Nanobody design against a C_GCAxxG_C_C family protein

A tyrosine, its broad ring set in a loop among small serines and glycines, was the most distinctive residue of the site considered here. It belonged to the target, a C_GCAxxG_C_C family protein from Butyricicoccus, and the binder was a nanobody (VHH) of 124 residues.

Target sequence: MLKERATEYYNNGYNCAETIIRAANDEYRLGLTEEAMKLCGGFGGGMGCGKACGALCGGISAISAKLIDTKAHETPELRADCTRLVAAFNRILGDTECKNLKAKYYSGSGCLETVLLGCEALESVME

Starting nanobody: QVKLEESGGGSVQTGGSLRLTCAASGRTISDYVIGWFRQAPGKEREFVSGIIPGFDVTGYADSVKGRFTISRDNAKNTVDLQMNSLKPEDTAIYYCAAQEYDDQPLTARFFAYWGQGTQVTVSS

Backbone model:
């Protein structure tokens, strides 16, 4: 299950973005290599500045990996599915900015609650 | 390397208060996520409270919410833990710890820098 996979990765020291892409890679069999998944590492901590949530960016990356064959603009469903993810993320979590989400969900488990709610949003799109 | 030193521990009666101070040297404390952990005899080290300096976000273990307050003083390069309404269950060695990343769990294994600990004893 996506949330269980994400919990394991997060608790092993992966950041929010790494956690989501790795859990999604396993759950949805995206075929991503270690080299490809490293690209998500920089999205942690809201891209280092509290902006776009790393869990959201990991989800966008998962949708890209699932749908894109060669070019993004030759992938008709890509923008619609990414828009759906952002909408679901806003509906479920109430914000997309790392700093605001930390104020709302940060706890003794770090950002795990944000990650798990992000998994819920991603599942709603990947179904 | 950042060096961390705890102070302010001691003995108090149930219902009393103590203020712990974590002083940093070698580096600026505001560059780190600072956590307070505690270890009672025969138990594992557990998270008590943490602060993310860049966002002024604080976190607390459920067992201390409403009783403990974490705060930062950048001018003194310290992080304090105000402990009110203390209970015998709060008796432990309290440790200050630091990690560089604000997107990792607040579990002890991810904290790289540790103070020596300060004893807090709460009597009936």
């Amino acid at each position: 299950m996506l949330k269980e996979r994400a919990t394991e990765y997060y608790n092993n020291g992966y950041n929010c973005a790494e956690t989501i892409i790795r859990a999604a890679n396993d759950e949805y069999r995206l075929g991503l290599t270690e080299e490809a998944m490293k690209l998500c590492g920089g999205f942690g901590g809201g891209m280092g500045c509290g902006k776009a949530c790393g869990a959201l960016c990991g989800g966008i990356s998962a949708i890209s990996a699932k749908l894109i064959d060669t070019k993004a603009h030759e992938t008709p469903e890509l923008r619609a599915d990414c828009t759906r993810l952002v909408a679901a993320f806003n509906r479920i979590l109430g914000d997309t900015e790392c700093k605001n989400l930390k104020a709302k969900y940060y706890s003794g488990s770090g950002c795990l609650e944000t990650v798990l709610l992000g998994c819920e949003a991603l599942e709603s799109v990947m179904e | 390397q950042v060096k961390l030193e705890e102070s302010g521990g001691g003995s108090v009666q149930t219902g009393g208060s103590l203020r712990l101070t974590c002083a940093a040297s070698g580096r600026t404390i505001s560059d780190y996520v600072i956590g307070w952990f505690r270890q009672a005899p025969g138990k594992e080290r557990e998270f008590v409270s943490g602060i993310i300096p860049g966002f002024d976000v604080t976190g607390y273990a459920d067992s201390v919410k409403g009783r403990f307050t974490i705060s930062r003083d950048n001018a003194k390069n310290t992080v304090d833990l105000q402990m009110n309404s203390l209970k015998p269950e709060d008796t432990a060695i309290y440790y200050c710890a630091a990690q560089e990343y604000d997107d990792q769990p607040l579990t002890a294994r991810f904290f790289a820098y540790w103070g020596q600990g300060t004893q807090v004893t709460v009597s009936s």

Nothing was measured in a laboratory: every structure and every outcome was a computed prediction. Each trial made one or more replacements in the best design so far, called the incumbent, and was compared with it. Numbering is sequential along each chain and follows no antibody scheme.

1. The sequence containing Ile52Val/Pro105Leu/Leu106Thr was predicted to bind the target more loosely than the starting design. The replacements shortened a side chain in CDR2, removed a proline ring from CDR3 and made its neighbour smaller and more polar. Neither design could be placed reliably on the target, so contacts could not explain the loss.

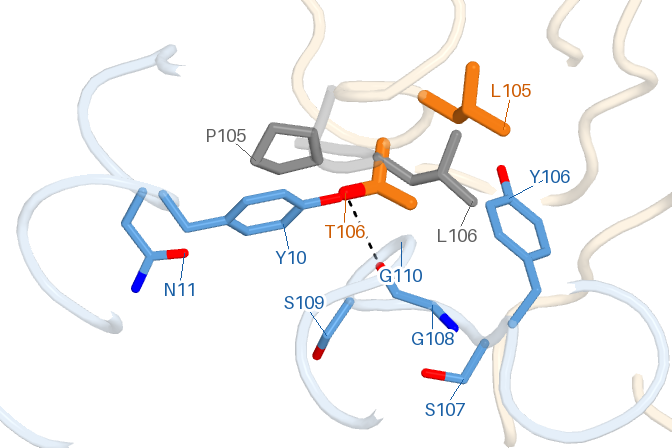
Leu106Thr and Pro105Leu near target Tyr10, Asn11 and Tyr106 to Gly110, with old side chains in gray, new ones in orange and target residues in blue. Throughout, dashed lines are the polar contacts of just the one model drawn; the text counts only contacts that most of the models share.

2. The Phe110Thr variant was compared with the incumbent, and its predicted binding was judged worse. A large aromatic side chain in CDR3 had become a small polar one. The lost nonpolar surface may have mattered, but neither design had a trustworthy pose to confirm this. The starting design stayed.

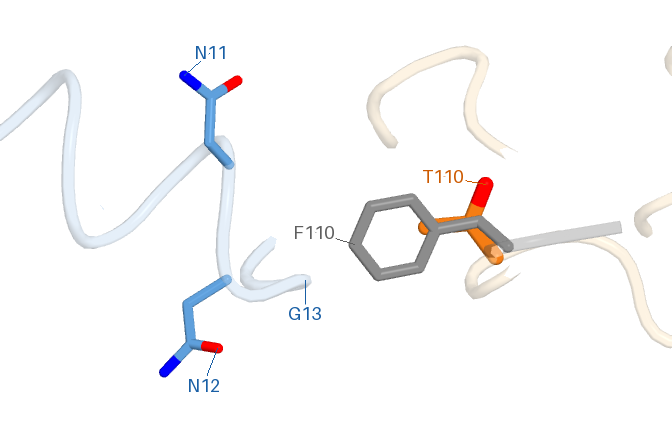
Phe110Thr beside target Asn11, Asn12 and Gly13.

3. The modelled interaction made by the Thr58Ala variant gained strength over the incumbent. The nanobody now took up a well-defined position, with Ala58 in CDR2 just grazing target Tyr106. So faint a contact hardly explained the gain, although removing threonine's branch and hydroxyl may have let CDR2 settle against the target. This variant became the incumbent.

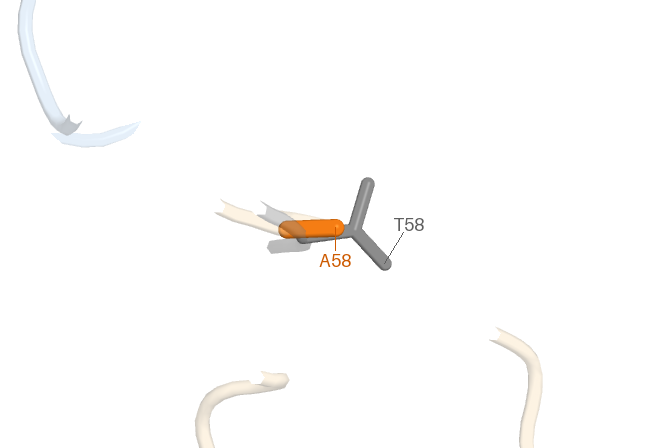
Thr58Ala, with no target residue near enough to be drawn.

4. The sequence containing Ala58Glu/Asp103Pro/Phe110Asn was predicted to bind far more loosely. In the incumbent's CDR3, Asp103 lay against target Asn15, Gly44 and Gly45 and hydrogen-bonded to the Gly45 backbone, while Phe110 covered target Asn12 and Gly13. Proline has no side-chain acceptor for that bond, asparagine has no ring, and glutamate brought bulk and charge to where Ala58 had grazed target Tyr106. The variant had no reliable pose, and no single replacement could be blamed.

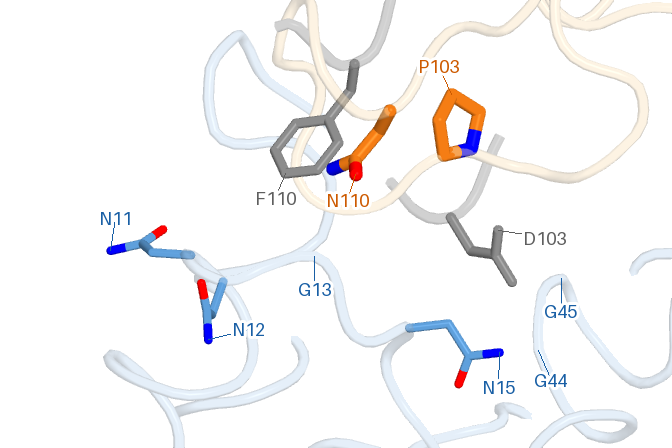
Asp103Pro and Phe110Asn with target Asn11 to Gly13, Asn15, Gly44 and Gly45.

5. The Pro105Trp/Leu106Tyr/Arg109Tyr variant was set against the incumbent, and its computed binding was far worse. In CDR3, Pro105 had rested on target Tyr10 and Asn11, and Leu106 on target Tyr106, Gly108 and Gly110. Binder Arg109 had hydrogen-bonded to target Asn12 and the backbone of Asn11. With aromatic rings at all three positions, no dependable placement remained. Crowding and lost hydrogen bonds were both plausible causes, which this trial could not separate.

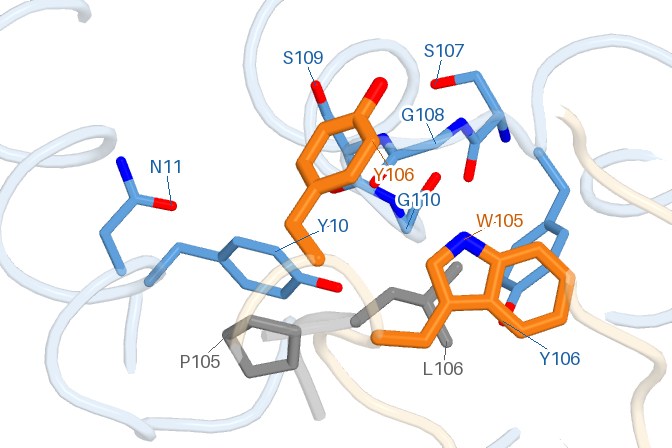
Pro105Trp and Leu106Tyr, laid onto the earlier design's pose, with target Tyr10, Asn11 and Tyr106 to Gly110.

6. The predicted interaction made by the Gln104Val variant lost strength against the incumbent. Gln104 in CDR3 had only brushed target Tyr10, yet with valine the pose became uncertain, so the old contact explained little. Valine branches next to the backbone and restricts its conformation, which may have disturbed the loop between the binder's Asp103 and Pro105.

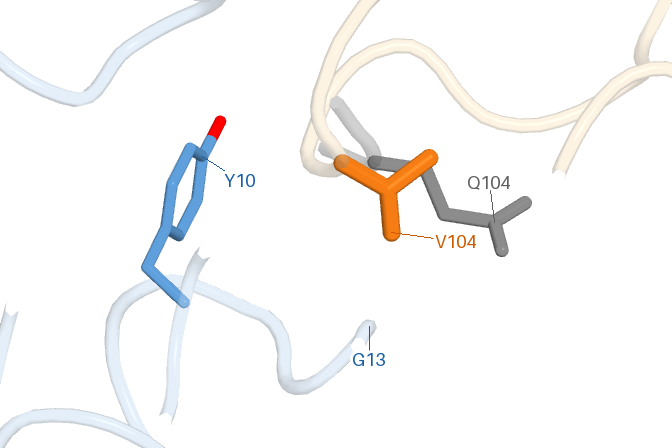
Gln104Val near target Tyr10 and Gly13.

7. The sequence containing Phe110Arg was expected to hold the target more loosely. The CDR3 phenylalanine had lain over target Asn12 and Gly13, whereas the arginine variant could not be positioned with confidence. Glycine leaves the backbone exposed, and a flat ring can lie closely against it. The losses with both threonine and arginine suggested that this patch preferred such a ring to a polar side chain, whether short or long.

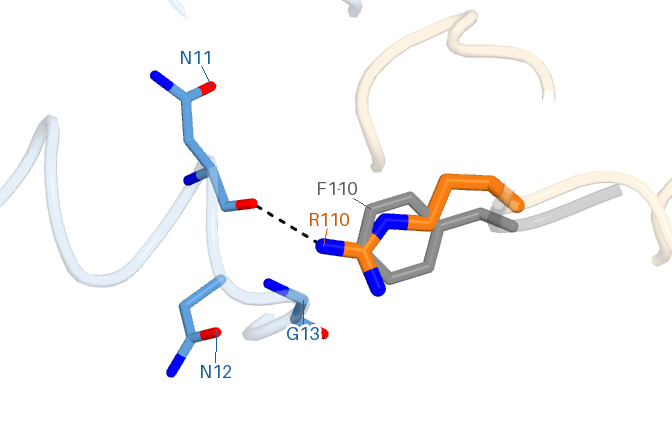
Phe110Arg beside target Asn11, Asn12 and Gly13.

8. When the Asp103Ile variant was weighed against the incumbent, its predicted binding was far worse. The CDR3 aspartate had fitted against target Asn15, Gly44 and Gly45, hydrogen-bonding to the Gly45 backbone, and with isoleucine no convincing pose was found. Backbone NH groups in glycine-rich loops are good partners for a carboxylate, which a hydrocarbon side chain cannot imitate. That probably explained the loss, and this trial showed that the position mattered by itself.

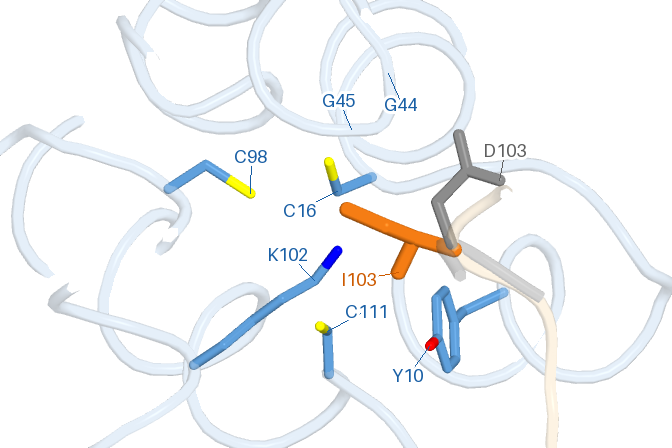
Asp103Ile among target residues including Tyr10, Cys16, Gly44, Gly45 and Lys102.

9. The computed interaction made by the Phe55Tyr variant gained strength over the incumbent. Phe55 in CDR2 had leaned on target Gly50, Lys99 and Lys102, and tyrosine stayed against the lysines while leaving Gly50. A ring can lie along the hydrocarbon part of a lysine, and the added hydroxyl may have suited the polar surroundings, though no new hydrogen bond appeared to account for the gain. Tyr55 was carried forward with Ala58.

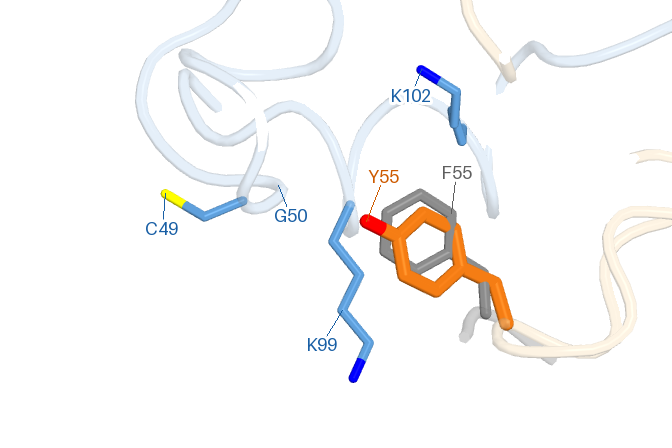
Phe55Tyr with target Cys49, Gly50, Lys99 and Lys102.

10. The sequence containing Tyr55Phe/Gln104Arg/Arg109Lys was predicted to bind far more loosely. In the incumbent, Tyr55 met target Lys99 and Lys102, Gln104 skimmed target Tyr10 and Gly13, and Arg109 hydrogen-bonded to target Asn11 and Asn12. The variant had no settled position. Reversing the previous trial presumably cost something, but the shares due to a new charge at 104 and the loss of the guanidinium group at 109 remained unknown.

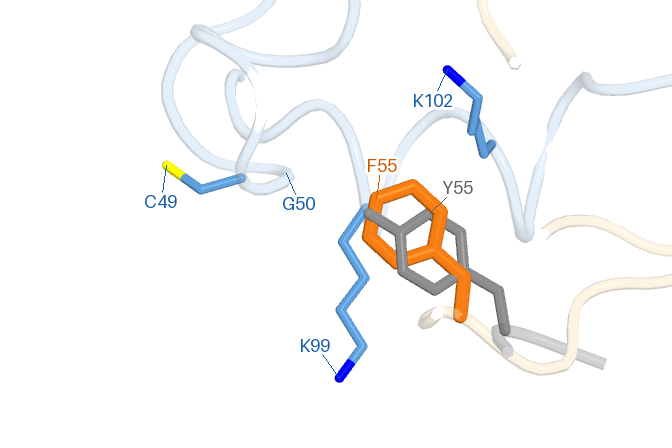
Tyr55Phe with target Cys49, Gly50, Lys99 and Lys102.

11. The Arg109Glu variant was compared with the incumbent, and its modelled binding was judged far worse. The CDR3 arginine had hydrogen-bonded to target Asn12 and the backbone of Asn11, while glutamate made only glancing contact with Asn11. Arginine donates hydrogen bonds and glutamate accepts them, so the likely reading was that carbonyl oxygens on this part of the target needed a donor with a long reach.

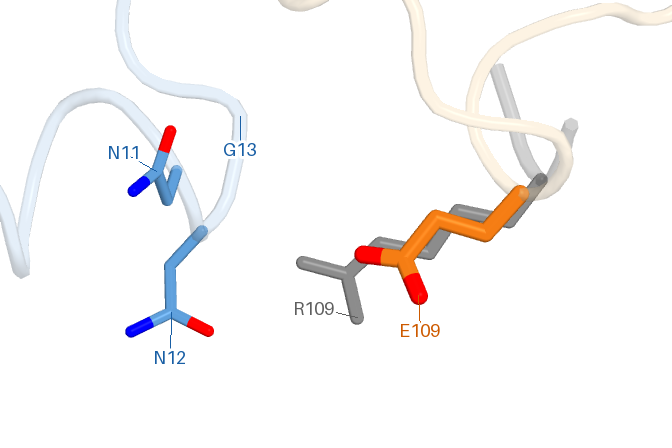
Arg109Glu beside target Asn11, Asn12 and Gly13.

12. The predicted interaction made by the Pro53Val/Gln104Gly/Thr107Lys variant gained a great deal of strength over the incumbent. In CDR3, Gln104 had merely skimmed target Tyr10 and Gly13, but Gly104 hydrogen-bonded to Tyr10 through its own backbone. Lys107 lay against target Asn11, where threonine had made no lasting contact. Position 53 in CDR2 had no steady partner before or after. Glycine may have let the loop approach more closely while lysine added reach, but neither effect was isolated. All three replacements entered the incumbent.

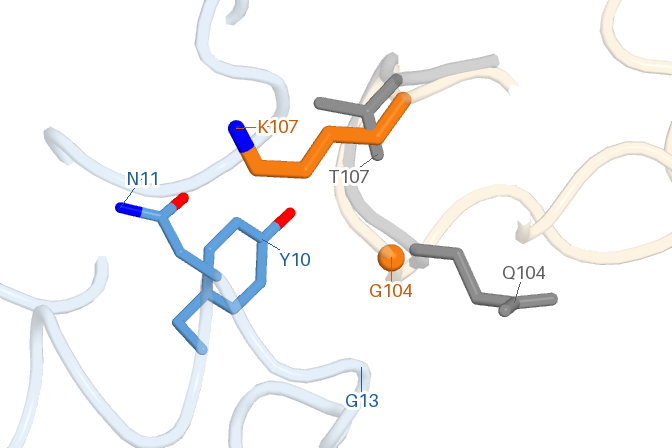
Gln104Gly and Thr107Lys with target Tyr10, Asn11 and Gly13.

13. The sequence containing Lys107Arg was predicted to bind with about the same tightness. Arginine rested against target Asn11 just as lysine had, suggesting that either long, positively charged side chain could serve at this CDR3 position. The incumbent kept its lysine.

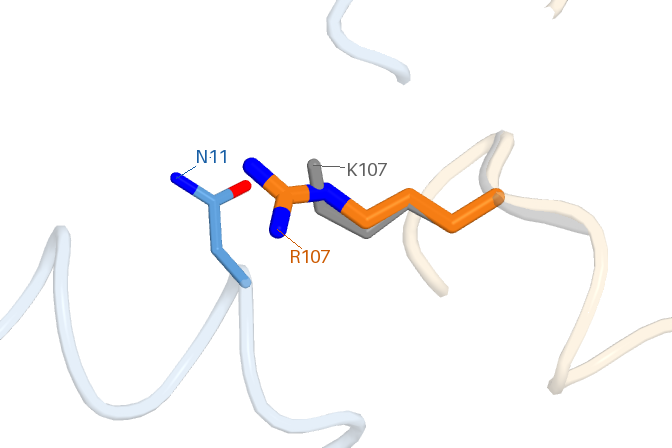
Lys107Arg beside target Asn11.

14. The Leu106Ile variant was set against the incumbent, and its computed binding was worse. Both isomers reached from CDR3 to target Tyr106, Gly108 and Gly110, and the variant even gained a hydrogen bond between the backbones of binder Asp103 and target Cys16. The contacts therefore did not explain the loss. Moving the branch nearer the backbone may have spoiled a close fit, and leucine was retained.

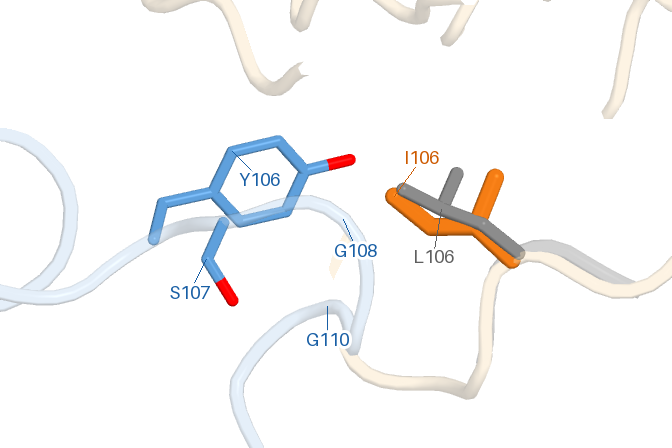
Leu106Ile with target Tyr106, Ser107, Gly108 and Gly110.

15. The modelled interaction made by the Leu106Met variant lost strength against the incumbent. Methionine still met target Gly108 but gave up leucine's contacts with Tyr106 and Gly110. Taken with the isoleucine result, this implied that being hydrophobic was not enough, and that leucine's forked tip matched the target loop better. Leucine again stayed.

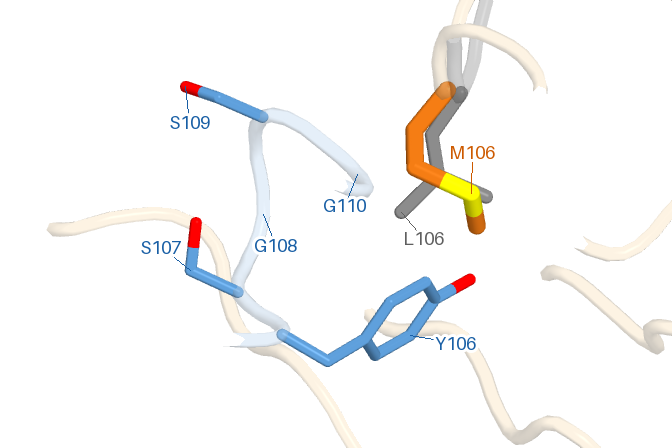
Leu106Met beside the target loop from Tyr106 to Gly110.

16. The sequence containing Gly104Ser/Arg109Ser/Phe110Ser was predicted to bind far more loosely. In CDR3, Ser104 preserved the backbone hydrogen bond to target Tyr10, and Lys107 gained one to the backbone of target Asn11. However, neither Ser109 nor Ser110 kept steady contact, so arginine's bonds to target Asn11 and Asn12 disappeared along with phenylalanine's cover of Asn12 and Gly13. Given the earlier single replacements at 109 and 110, these losses were the likely cause, though a cost from Ser104 could not be excluded.

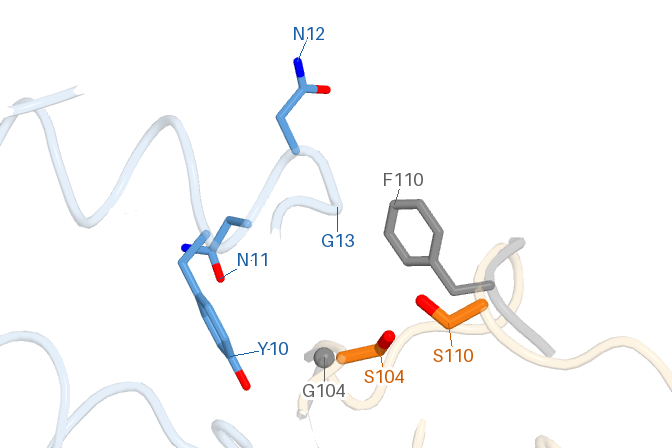
Phe110Ser and Gly104Ser with target Tyr10 to Gly13.

The best design overall was the incumbent from trial 12, which carried Pro53Val/Phe55Tyr/Thr58Ala/Gln104Gly/Thr107Lys. Its predicted binding was far better than that of the starting nanobody, and its interface was modelled with confidence.

Final sequence: QVKLEESGGGSVQTGGSLRLTCAASGRTISDYVIGWFRQAPGKEREFVSGIIVGYDVAGYADSVKGRFTISRDNAKNTVDLQMNSLKPEDTAIYYCAAQEYDDGPLKARFFAYWGQGTQVTVSS

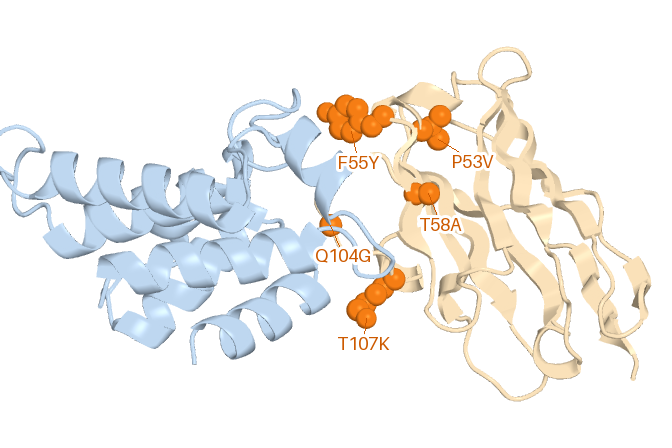
The whole final complex, with the target in pale blue, the binder in pale orange and the side chains that differ from the start as orange spheres.

The predictions favored an interface carried mainly by CDR3, with much of it against target glycines and exposed backbone. They called for aspartate at binder position 103 to meet the backbone of target Gly45, and leucine at 106 to fit against target Tyr106, Gly108 and Gly110. They also favored arginine at 109 as a donor to target Asn11 and Asn12, and phenylalanine at 110 to cover target Asn12 and Gly13. Glycine at 104 and lysine at 107 were favored as part of a group with Val53, and arginine served about equally at 107. Binder Pro105 sat on target Tyr10, Asn11 and Gly13 but was never replaced alone.

In CDR2, the predictions preferred tyrosine at 55, against target Lys99 and Lys102, and a small alanine at 58. Other modelled contacts were not tested individually: binder Ile52 and Val57 lay against target Tyr106, binder Asp102 formed a salt bridge with target Lys102, and framework Phe47 met target Gly108.

The changes to avoid, by these predictions, were a hydrophobic isoleucine at 103, a branched valine at 104, even close substitutes for leucine at 106, an acid at 109 and a polar side chain in place of the ring at 110.